A tyrosine flanked by leucines and a phenylalanine marks one end of the binding site on this target, a MerR family transcriptional regulator from Bacillota.

Target sequence: MKKPGYYSSGEFARMAHVTLRTIRYYDKQNILKPSYVTEAGARFYTDEDFARLQQILLLKYLGFSNNWN

Starting minibinder, 78 residues: MDFDKEEILKEVRELQEELRREAFETFGVDPSRYYAHLAELGQQFIRILKENRGKPTEEVIEILRQNFRKFIEEARSQ

The predicted pose of the binder on its target:
Amino acid sequence: MKKPGYYSSGEFARMAHVTLRTIRYYDKQNILKPSYVTEAGARFYTDEDFARLQQILLLKYLGFSNNWN
Amino acid sequence: MDFDKEEILKEVRELQEELRREAFETFGVDPSRYYAHLAELGQQFIRILKENRGKPTEEVIEILRQNFRKFIEEARSQ
């Protein structure tokens, strides 16, 4: 299901230039969780989640990867 | 990378705070536009850091600042 302002996990990964495996890992580790999960289990992310992801990637690049929030 | 990562992070945070303040003057109170700009700026910062490996911290900071000024000018015109 496609909603305005929401991105599927695949779209989200493409926008961020990361693998879908990375997005799933961040969800599993509670580093970045989807803002909406359907009854069928489909995960969706928002623009705010995208901004948070960019902060995570910046910290990872700078070598702060173990200090999420 | 040769630049001081903590000094770089401090500057990035200062520029992001400036974007937050600008949001009330240019974007109004639309959170979606603010978050979209914040994400785009973040991608630009990462690209700049990757492209400027090996440069001194002060030079990288100035490049980040110049990029931010252009970013804000373009955001104001939207």
């Amino acid at each position: 299901m496609k909603k305005p302002g929401y991105y599927s996990s695949g779209e989200f990964a493409r926008m961020a230039h990361v693998t879908l495996r990375t997005i799933r890992y961040y969800d599993k580790q509670n580093i970045l969780k989807p803002s909406y999960v359907t009854e069928a289990g489909a995960r969706f992310y928002t623009d705010e989640d995208f901004a948070r992801l960019q902060q995570i990637l910046l910290l990872k690049y700078l070598g702060f990867s173990n200090n999420w929030n | 990378m040769d630049f001081d990562k903590e000094e770089i992070l401090k500057e990035v945070r200062e520029l992001q705070e400036e974007l937050r303040r600008e949001a009330f003057e240019t974007f109004g109170v639309d959170p979606s536009r603010y978050y979209a700009h914040l994400a785009e700026l973040g991608q630009q910062f990462i690209r700049i850091l990757k492209e400027n490996r090996g440069k001194p911290t002060e030079e990288v900071i100035e490049i980040l600042r110049q990029n931010f000024r252009k970013f804000i000018e373009e955001a104001r015109s939207q």

All structures and binding outcomes here are computed predictions, not measurements.

The binder presents two helices. Helix 1 lies against the target's Leu58, Leu59, Leu62 and Phe64, while helix 2 runs from the target's acidic Asp47 and Glu48 to that tyrosine, Tyr61. Each design is made from, and compared with, the best one so far, called the parent sequence.

## Design 1: K5P

The K5P variant's predicted affinity is far lower than that of the starting design. Lys5, near the beginning of helix 1, rests against the target's Leu62 and Phe64; with proline, the binder cannot be placed reliably. Losing lysine's long hydrocarbon stem may weaken this end of the interface. The starting design remains the parent sequence.

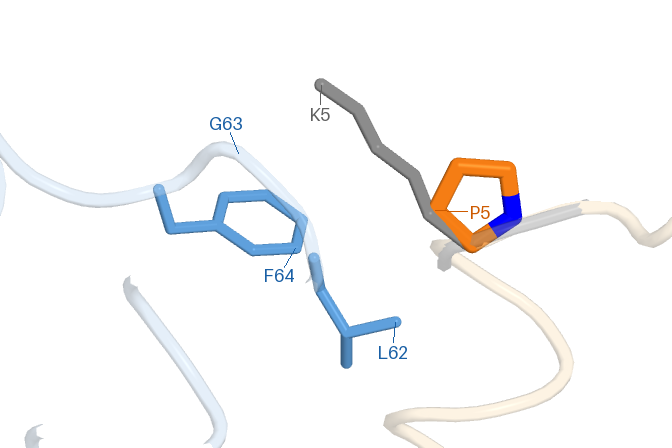
K5P laid onto the parent pose, with the old side chain gray, the new one orange, and target Leu62, Gly63 and Phe64 blue. Here and below, any dashes link polar atoms that lie close in one sampled model; the text counts only contacts that most of the models share.

## Design 2: A36R

With A36R, predicted binding goes up. Ala36 in helix 2 hardly reaches the target's Asp47, whereas arginine packs against it and forms a salt bridge. A long, positive side chain plausibly suits this acidic end of the site. The binder's Ile8 also gains contact with target Leu62. A36R is carried forward.

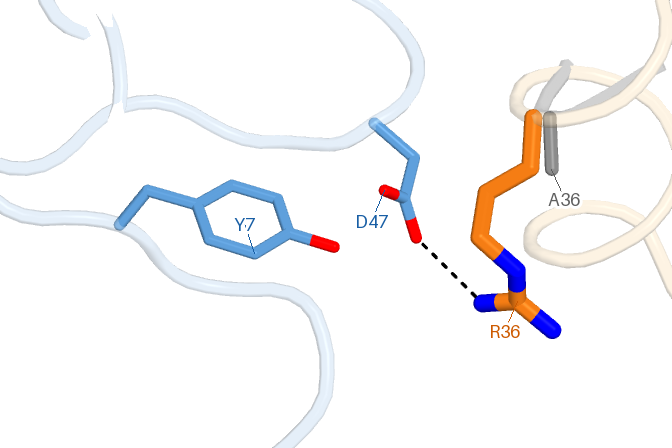
A36R with target Tyr7 and Asp47.

## Design 3: E6K/Y35F/L38A

The E6K/Y35F/L38A variant is expected to bind far worse. In the parent sequence, Glu6 touches target Phe64, Tyr35 lies on target Asp47, Glu48 and Ala51, and Leu38 also covers that alanine. The mutations reverse a charge, remove a hydroxyl and shorten a nonpolar side chain. No dependable complex emerges, and their effects cannot be separated. None is kept.

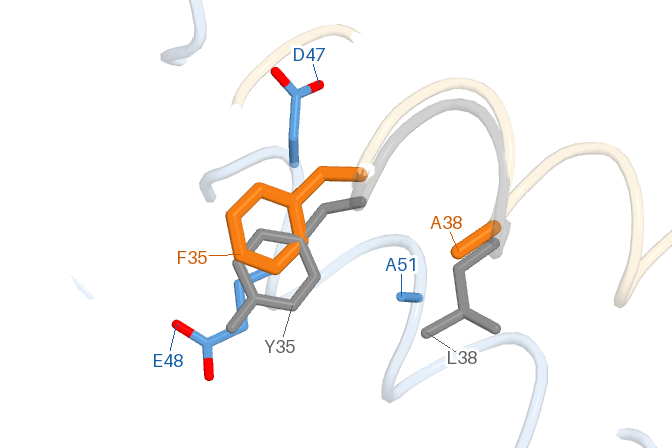
Y35F and L38A laid onto the parent pose, near target Asp47, Glu48 and Ala51.

## Design 4: E6R

The computed effect of E6R on binding is about neutral. Arginine packs against target Phe64 as glutamate does. Since opposite charges serve similarly, this helix 1 contact probably uses the methylene groups common to both. Glu6 stays.

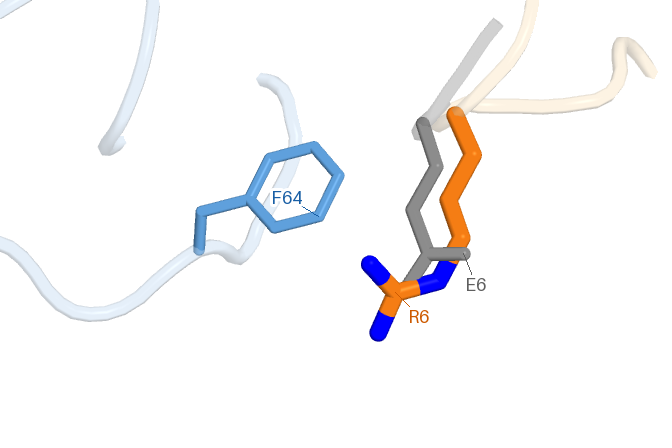
E6R beside target Phe64.

## Design 5: Y35F

In the prediction, Y35F seems to hurt binding greatly. The binder's ring leaves target Glu48 and Ala51 for Tyr7, Met15 and Phe50, while still touching Asp47. The binder's Arg36 meanwhile loses its packing against that aspartate. One inference is that the hydroxyl keeps the ring beside the acidic surface, and that without it the ring settles among less polar neighbors, disturbing the arginine. Tyr35 is retained.

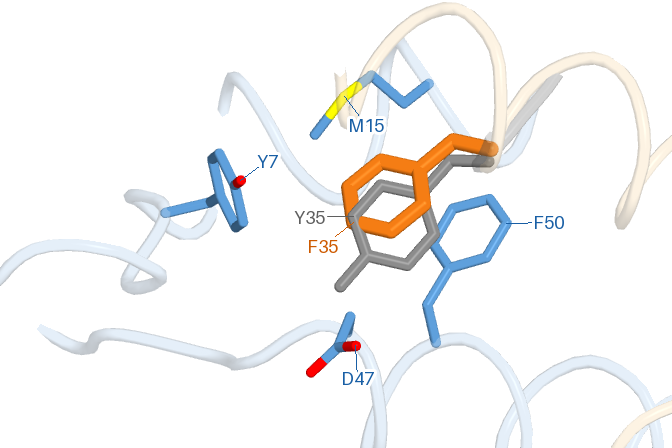
Y35F with the old binder laid onto the new pose, near target Tyr7, Met15, Asp47 and Phe50.

## Design 6: S32Y/Y35V/I46Y

Modelled affinity appears much lower for S32Y/Y35V/I46Y. On helix 2, Ser32's hydrogen bond to target Asp47 gives way to a tyrosine that only grazes target Tyr7 and Met15. Val35 meets the same patch as Phe35 in design 5, and position 46 exchanges target Leu57 and Leu58 for Tyr61.

The binder shifts, with helix 1 gaining contacts at target Ala51 and Gln55 but losing some at Leu62 and Phe64. Poorer coverage of the nonpolar surface may contribute, though no single mutation can be blamed. The parent sequence stands.

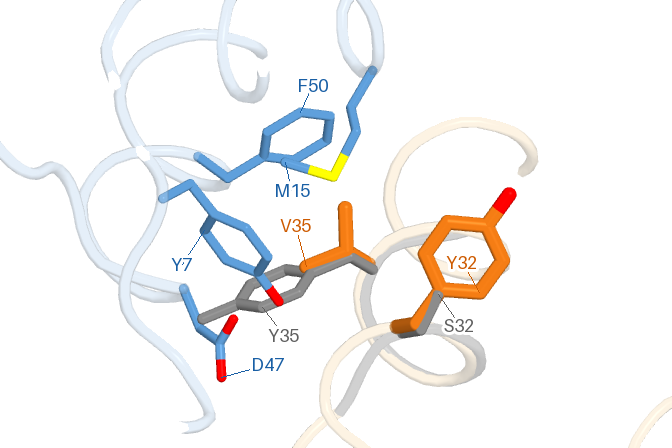
Y35V and S32Y with the old binder laid onto the new pose, near target Tyr7, Met15, Asp47 and Phe50.

## Design 7: A39L/Q43H/K50Y

Predicted binding drops sharply with A39L/Q43H/K50Y. Along the parent's helix 2, Ala39 sits against target Phe50 and Ala51, Gln43 hydrogen-bonds to the backbone of target Met15, and Lys50 lies on target Tyr61. Leucine might crowd the interface, or histidine might miss the hydrogen bond, but the variant's placement is too uncertain to tell. It is discarded.

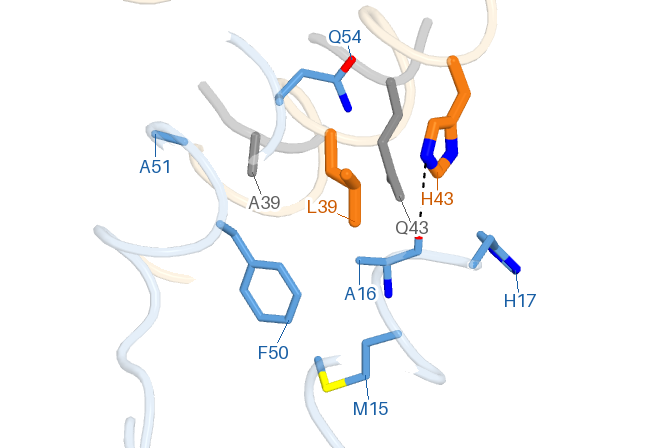
Q43H and A39L with target Met15, Ala16, His17, Phe50, Ala51 and Gln54.

## Design 8: F3S/L49M/K50R

For F3S/L49M/K50R, the modelled interface binds worse. Serine loses the contact that Phe3, in the binder's opening loop, makes with target Leu62. On helix 2, Met49 preserves leucine's contacts with target Tyr61 and Leu62, but Arg50 only brushes the tyrosine. The binder's Met1 gains target Phe64, while its Ser32 loses the hydrogen bond to target Asp47. The losses apparently outweigh the gain, and the set is dropped.

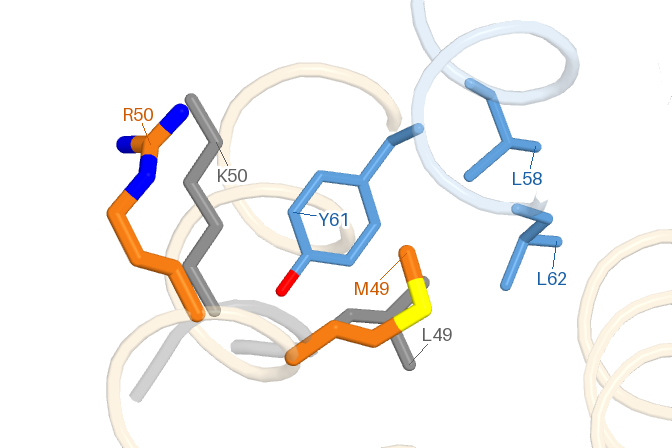
L49M and K50R with target Leu58, Tyr61 and Leu62.

## Design 9: L9V/R13W/L49M

The predicted effect of L9V/R13W/L49M is strongly unfavorable. Leu9 in helix 1 spans target Leu59, Leu62 and Phe64, and the shorter valine misses the first of these. The binder's Trp13 loses even arginine's faint contacts, its Glu6 leaves target Phe64, and its Met49 keeps leucine's partners. Thinner packing along helix 1 is a possible cause. The parent sequence is unchanged.

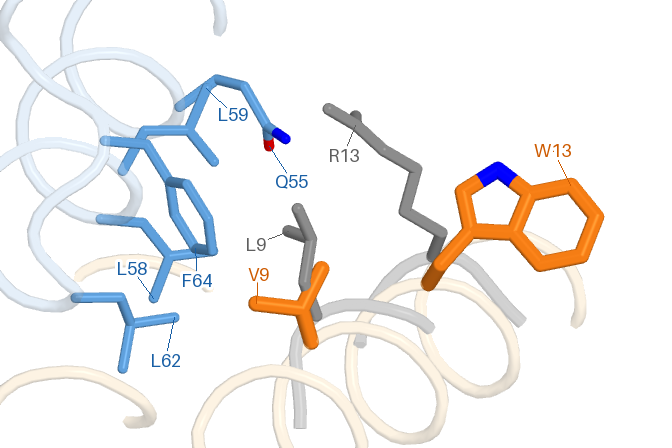
L9V and R13W with target Gln55, Leu58, Leu59, Leu62 and Phe64.

## Design 10: K5Y/L49V/K50R

K5Y/L49V/K50R looks very damaging to computed binding. The binder's Lys5, Leu49 and Lys50 together enclose target Tyr61, Leu62 and Phe64, so these mutations reshape one end of the interface from both helices. No trustworthy arrangement is found to show which change matters. All are set aside.

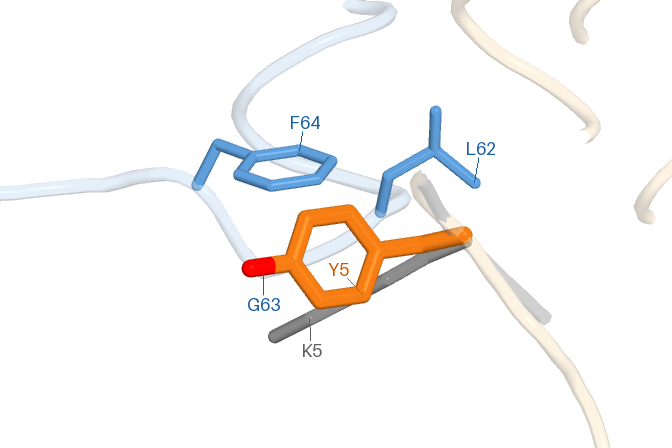
K5Y laid onto the parent pose, near target Leu62, Gly63 and Phe64.

## Design 11: K5S

The K5S variant's expected affinity is far below that of the parent sequence. Its position on the target is unresolved, but a short, polar serine is probably a poor substitute for lysine's stem against target Leu62 and Phe64. Lys5 stays.

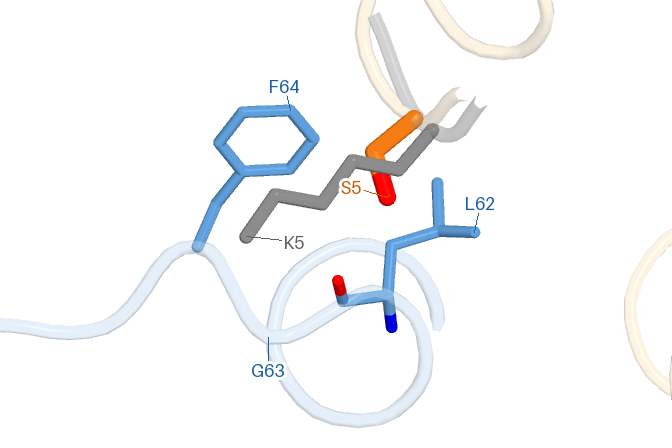
K5S laid onto the parent pose, near target Leu62, Gly63 and Phe64.

## Design 12: A39G

With A39G, modelled binding rises. The methyl group of Ala39 presses on target Phe50 and Ala51, whereas glycine only skims these and target Gln54. The binder's Gln16 also loses its hydrogen bond to target Gln55, so the contacts do not explain the gain. Space beneath helix 2 may be tight here, which would also fit the result for the leucine-containing design 7. A39G joins A36R in the parent sequence.

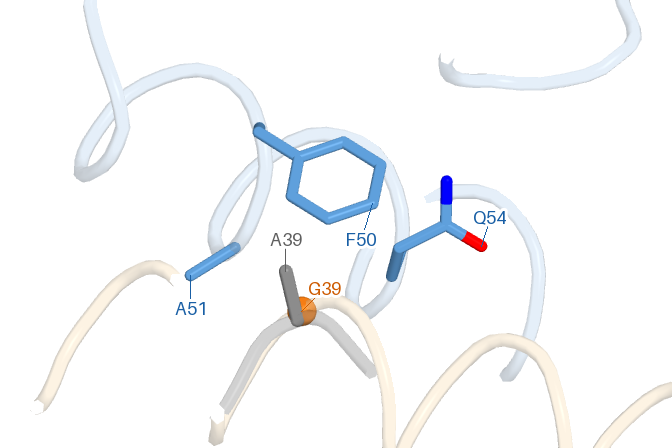
A39G with target Phe50, Ala51 and Gln54.

## Design 13: K5P/G42T/I48V

The K5P/G42T/I48V variant is predicted to bind better. Pro5 takes over lysine's contacts with target Leu62 and Phe64. In helix 2, Gly42 scarcely meets target Gln54, but threonine packs against both it and target Leu58. Binder position 48 makes no consistent contact before or after, and Gln16 regains its hydrogen bond to target Gln55.

Threonine may fill a gap, although no design isolates it. K5P alone is strongly unfavorable in the starting design, so its acceptance here suggests that its effect depends on the rest of the sequence. All three mutations are carried forward.

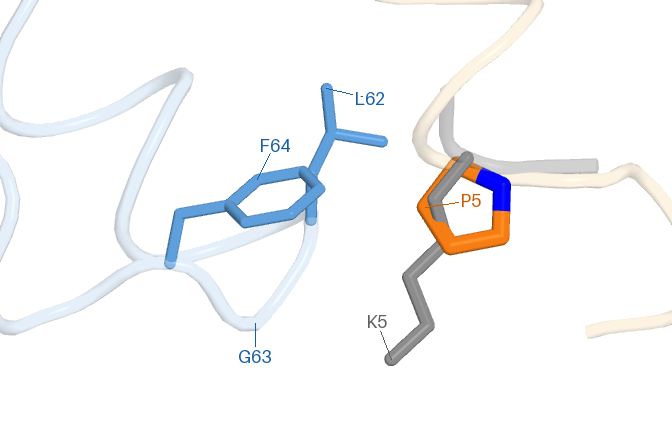
K5P with target Leu62, Gly63 and Phe64.

## Design 14: L9F

L9F is roughly neutral for computed binding. Phenylalanine keeps leucine's contacts with target Leu59, Leu62 and Phe64 and adds Leu58. This nonpolar patch seems to have room for a ring without rewarding the extra contact. The binder keeps Leu9.

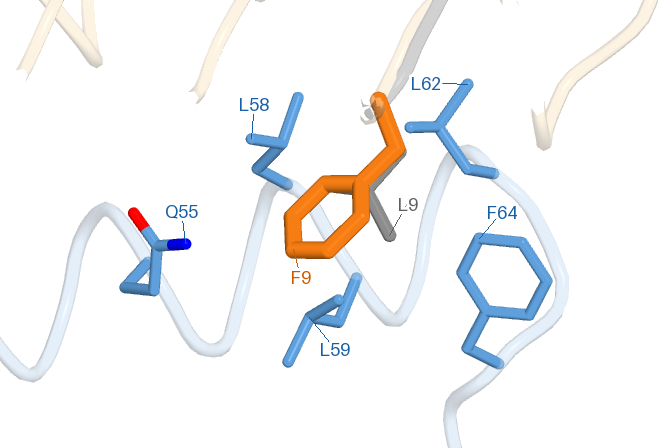
L9F with target Gln55, Leu58, Leu59, Leu62 and Phe64.

## Design 15: Y35F/L49W/R53M

As modelled, Y35F/L49W/R53M seems to harm binding severely. In the parent sequence, Tyr35 covers target Asp47 and Glu48, Leu49 covers target Tyr61 and Leu62, and the loop residue Arg53 just reaches target Tyr61. The variant has no well-defined binding mode. Design 5 makes Y35F a suspect, though bulky tryptophan could also interfere. None is adopted.

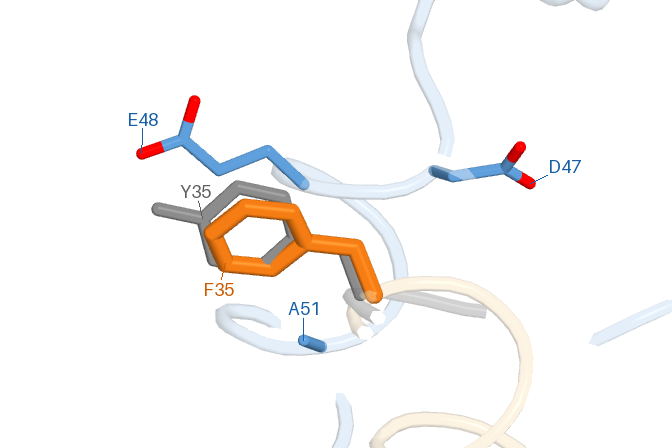
Y35F laid onto the parent pose, near target Asp47, Glu48 and Ala51.

## Design 16: I46L

Predicted affinity for I46L is about the same as for the parent sequence. Leucine preserves the packing of helix 2 on target Leu57 and Leu58 and reaches target Tyr61, which the binder's Met1 now also contacts. These equally sized nonpolar side chains appear interchangeable here. Ile46 remains.

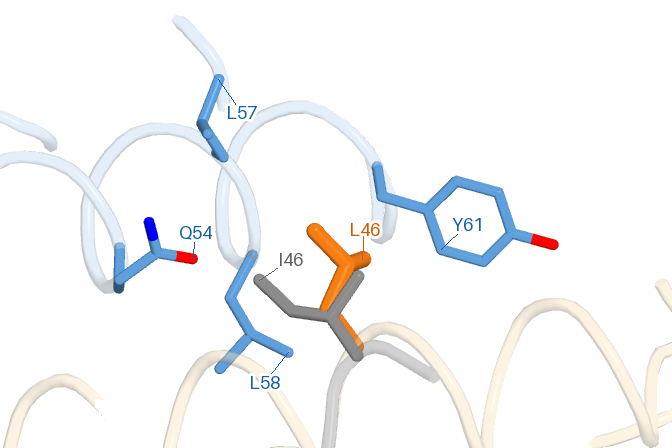
I46L with target Gln54, Leu57, Leu58 and Tyr61.

## Design 17: M1L

With M1L, expected binding essentially stays put. Leucine settles against target Tyr61 and Leu62, which methionine touches only lightly. The end of a chain is often mobile, which may limit the value of that closer packing. The binder keeps Met1.

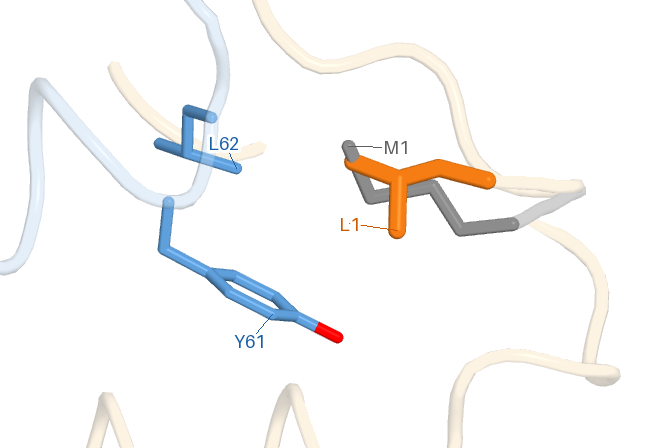
M1L with target Tyr61 and Leu62.

## Design 18: K50L

For K50L, the modelled interface binds much as before. Both side chains lie against target Tyr61, suggesting that this helix 2 position serves the ring through its hydrocarbon surface and needs no positive charge. Lys50 stays.

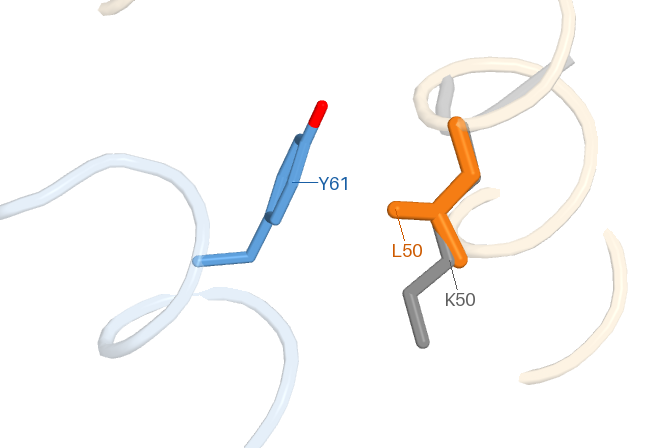
K50L beside target Tyr61.

## Design 19: P5S/Y35H/I46F

The computed effect of P5S/Y35H/I46F on binding is highly unfavorable. The mutations alter separate parts of the interface: Pro5 on target Leu62 and Phe64, Tyr35 on target Asp47 and Glu48, and Ile46 on target Leu57 and Leu58. Each resembles a change in an earlier weakened design, but without a reliable complex the cause remains open. The parent sequence is kept.

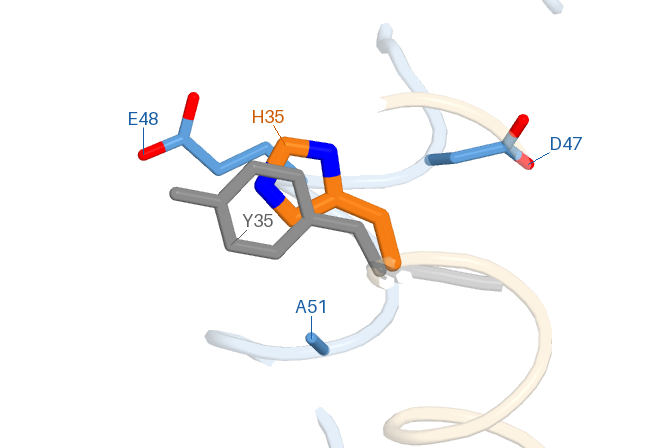
Y35H laid onto the parent pose, near target Asp47, Glu48 and Ala51.

## What the target favors

The best overall is design 13, which carries K5P/A36R/A39G/G42T/I48V. It is predicted to bind far better than the starting design, and its interface is modelled with confidence.

Final sequence: MDFDPEEILKEVRELQEELRREAFETFGVDPSRYYRHLGELTQQFIRVLKENRGKPTEEVIEILRQNFRKFIEEARSQ

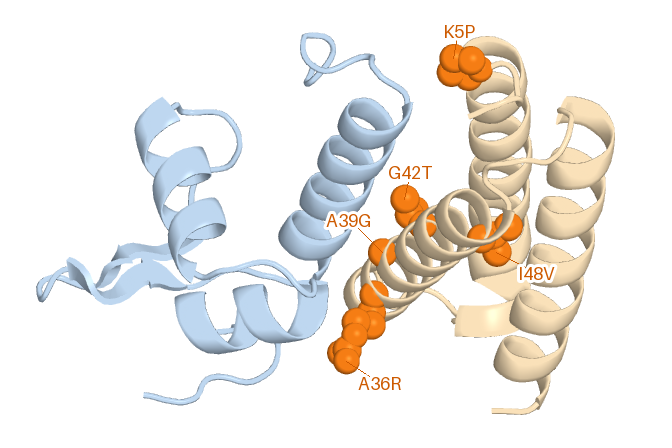
The final complex, with the target pale blue, the binder pale orange, and side chains that differ from the start as orange spheres.

At the acidic end of the site, the predictions favor arginine at binder position 36. In the final complex it forms a salt bridge with target Asp47, hydrogen-bonds to target Tyr7, and rests on target Met15 and Phe50. Beside it they favor Tyr35 with its hydroxyl intact, since every design replacing it fares far worse. The binder's Ser32 supplies another hydrogen bond to target Asp47.

In the middle, the favored binder has glycine at 39, threonine at 42 (supported only in combination), and isoleucine or leucine at 46. Its Gln16 and Gln43 hydrogen-bond to target Gln55 and the backbone of target Met15, respectively. Leucine at 39 and aromatic rings at 46 warrant caution, although they appear only alongside other mutations.

Around target Tyr61, Leu62 and Phe64, the predictions favor hydrocarbon cover from the binder: leucine or phenylalanine at 9, the retained leucine at 49, and lysine or leucine at 50. Charge at binder positions 6 and 50 seems to matter little, and extra packing at this end brings no clear gain. Binder position 5 is sensitive: serine is best avoided, and proline succeeds only in the company of the other final mutations.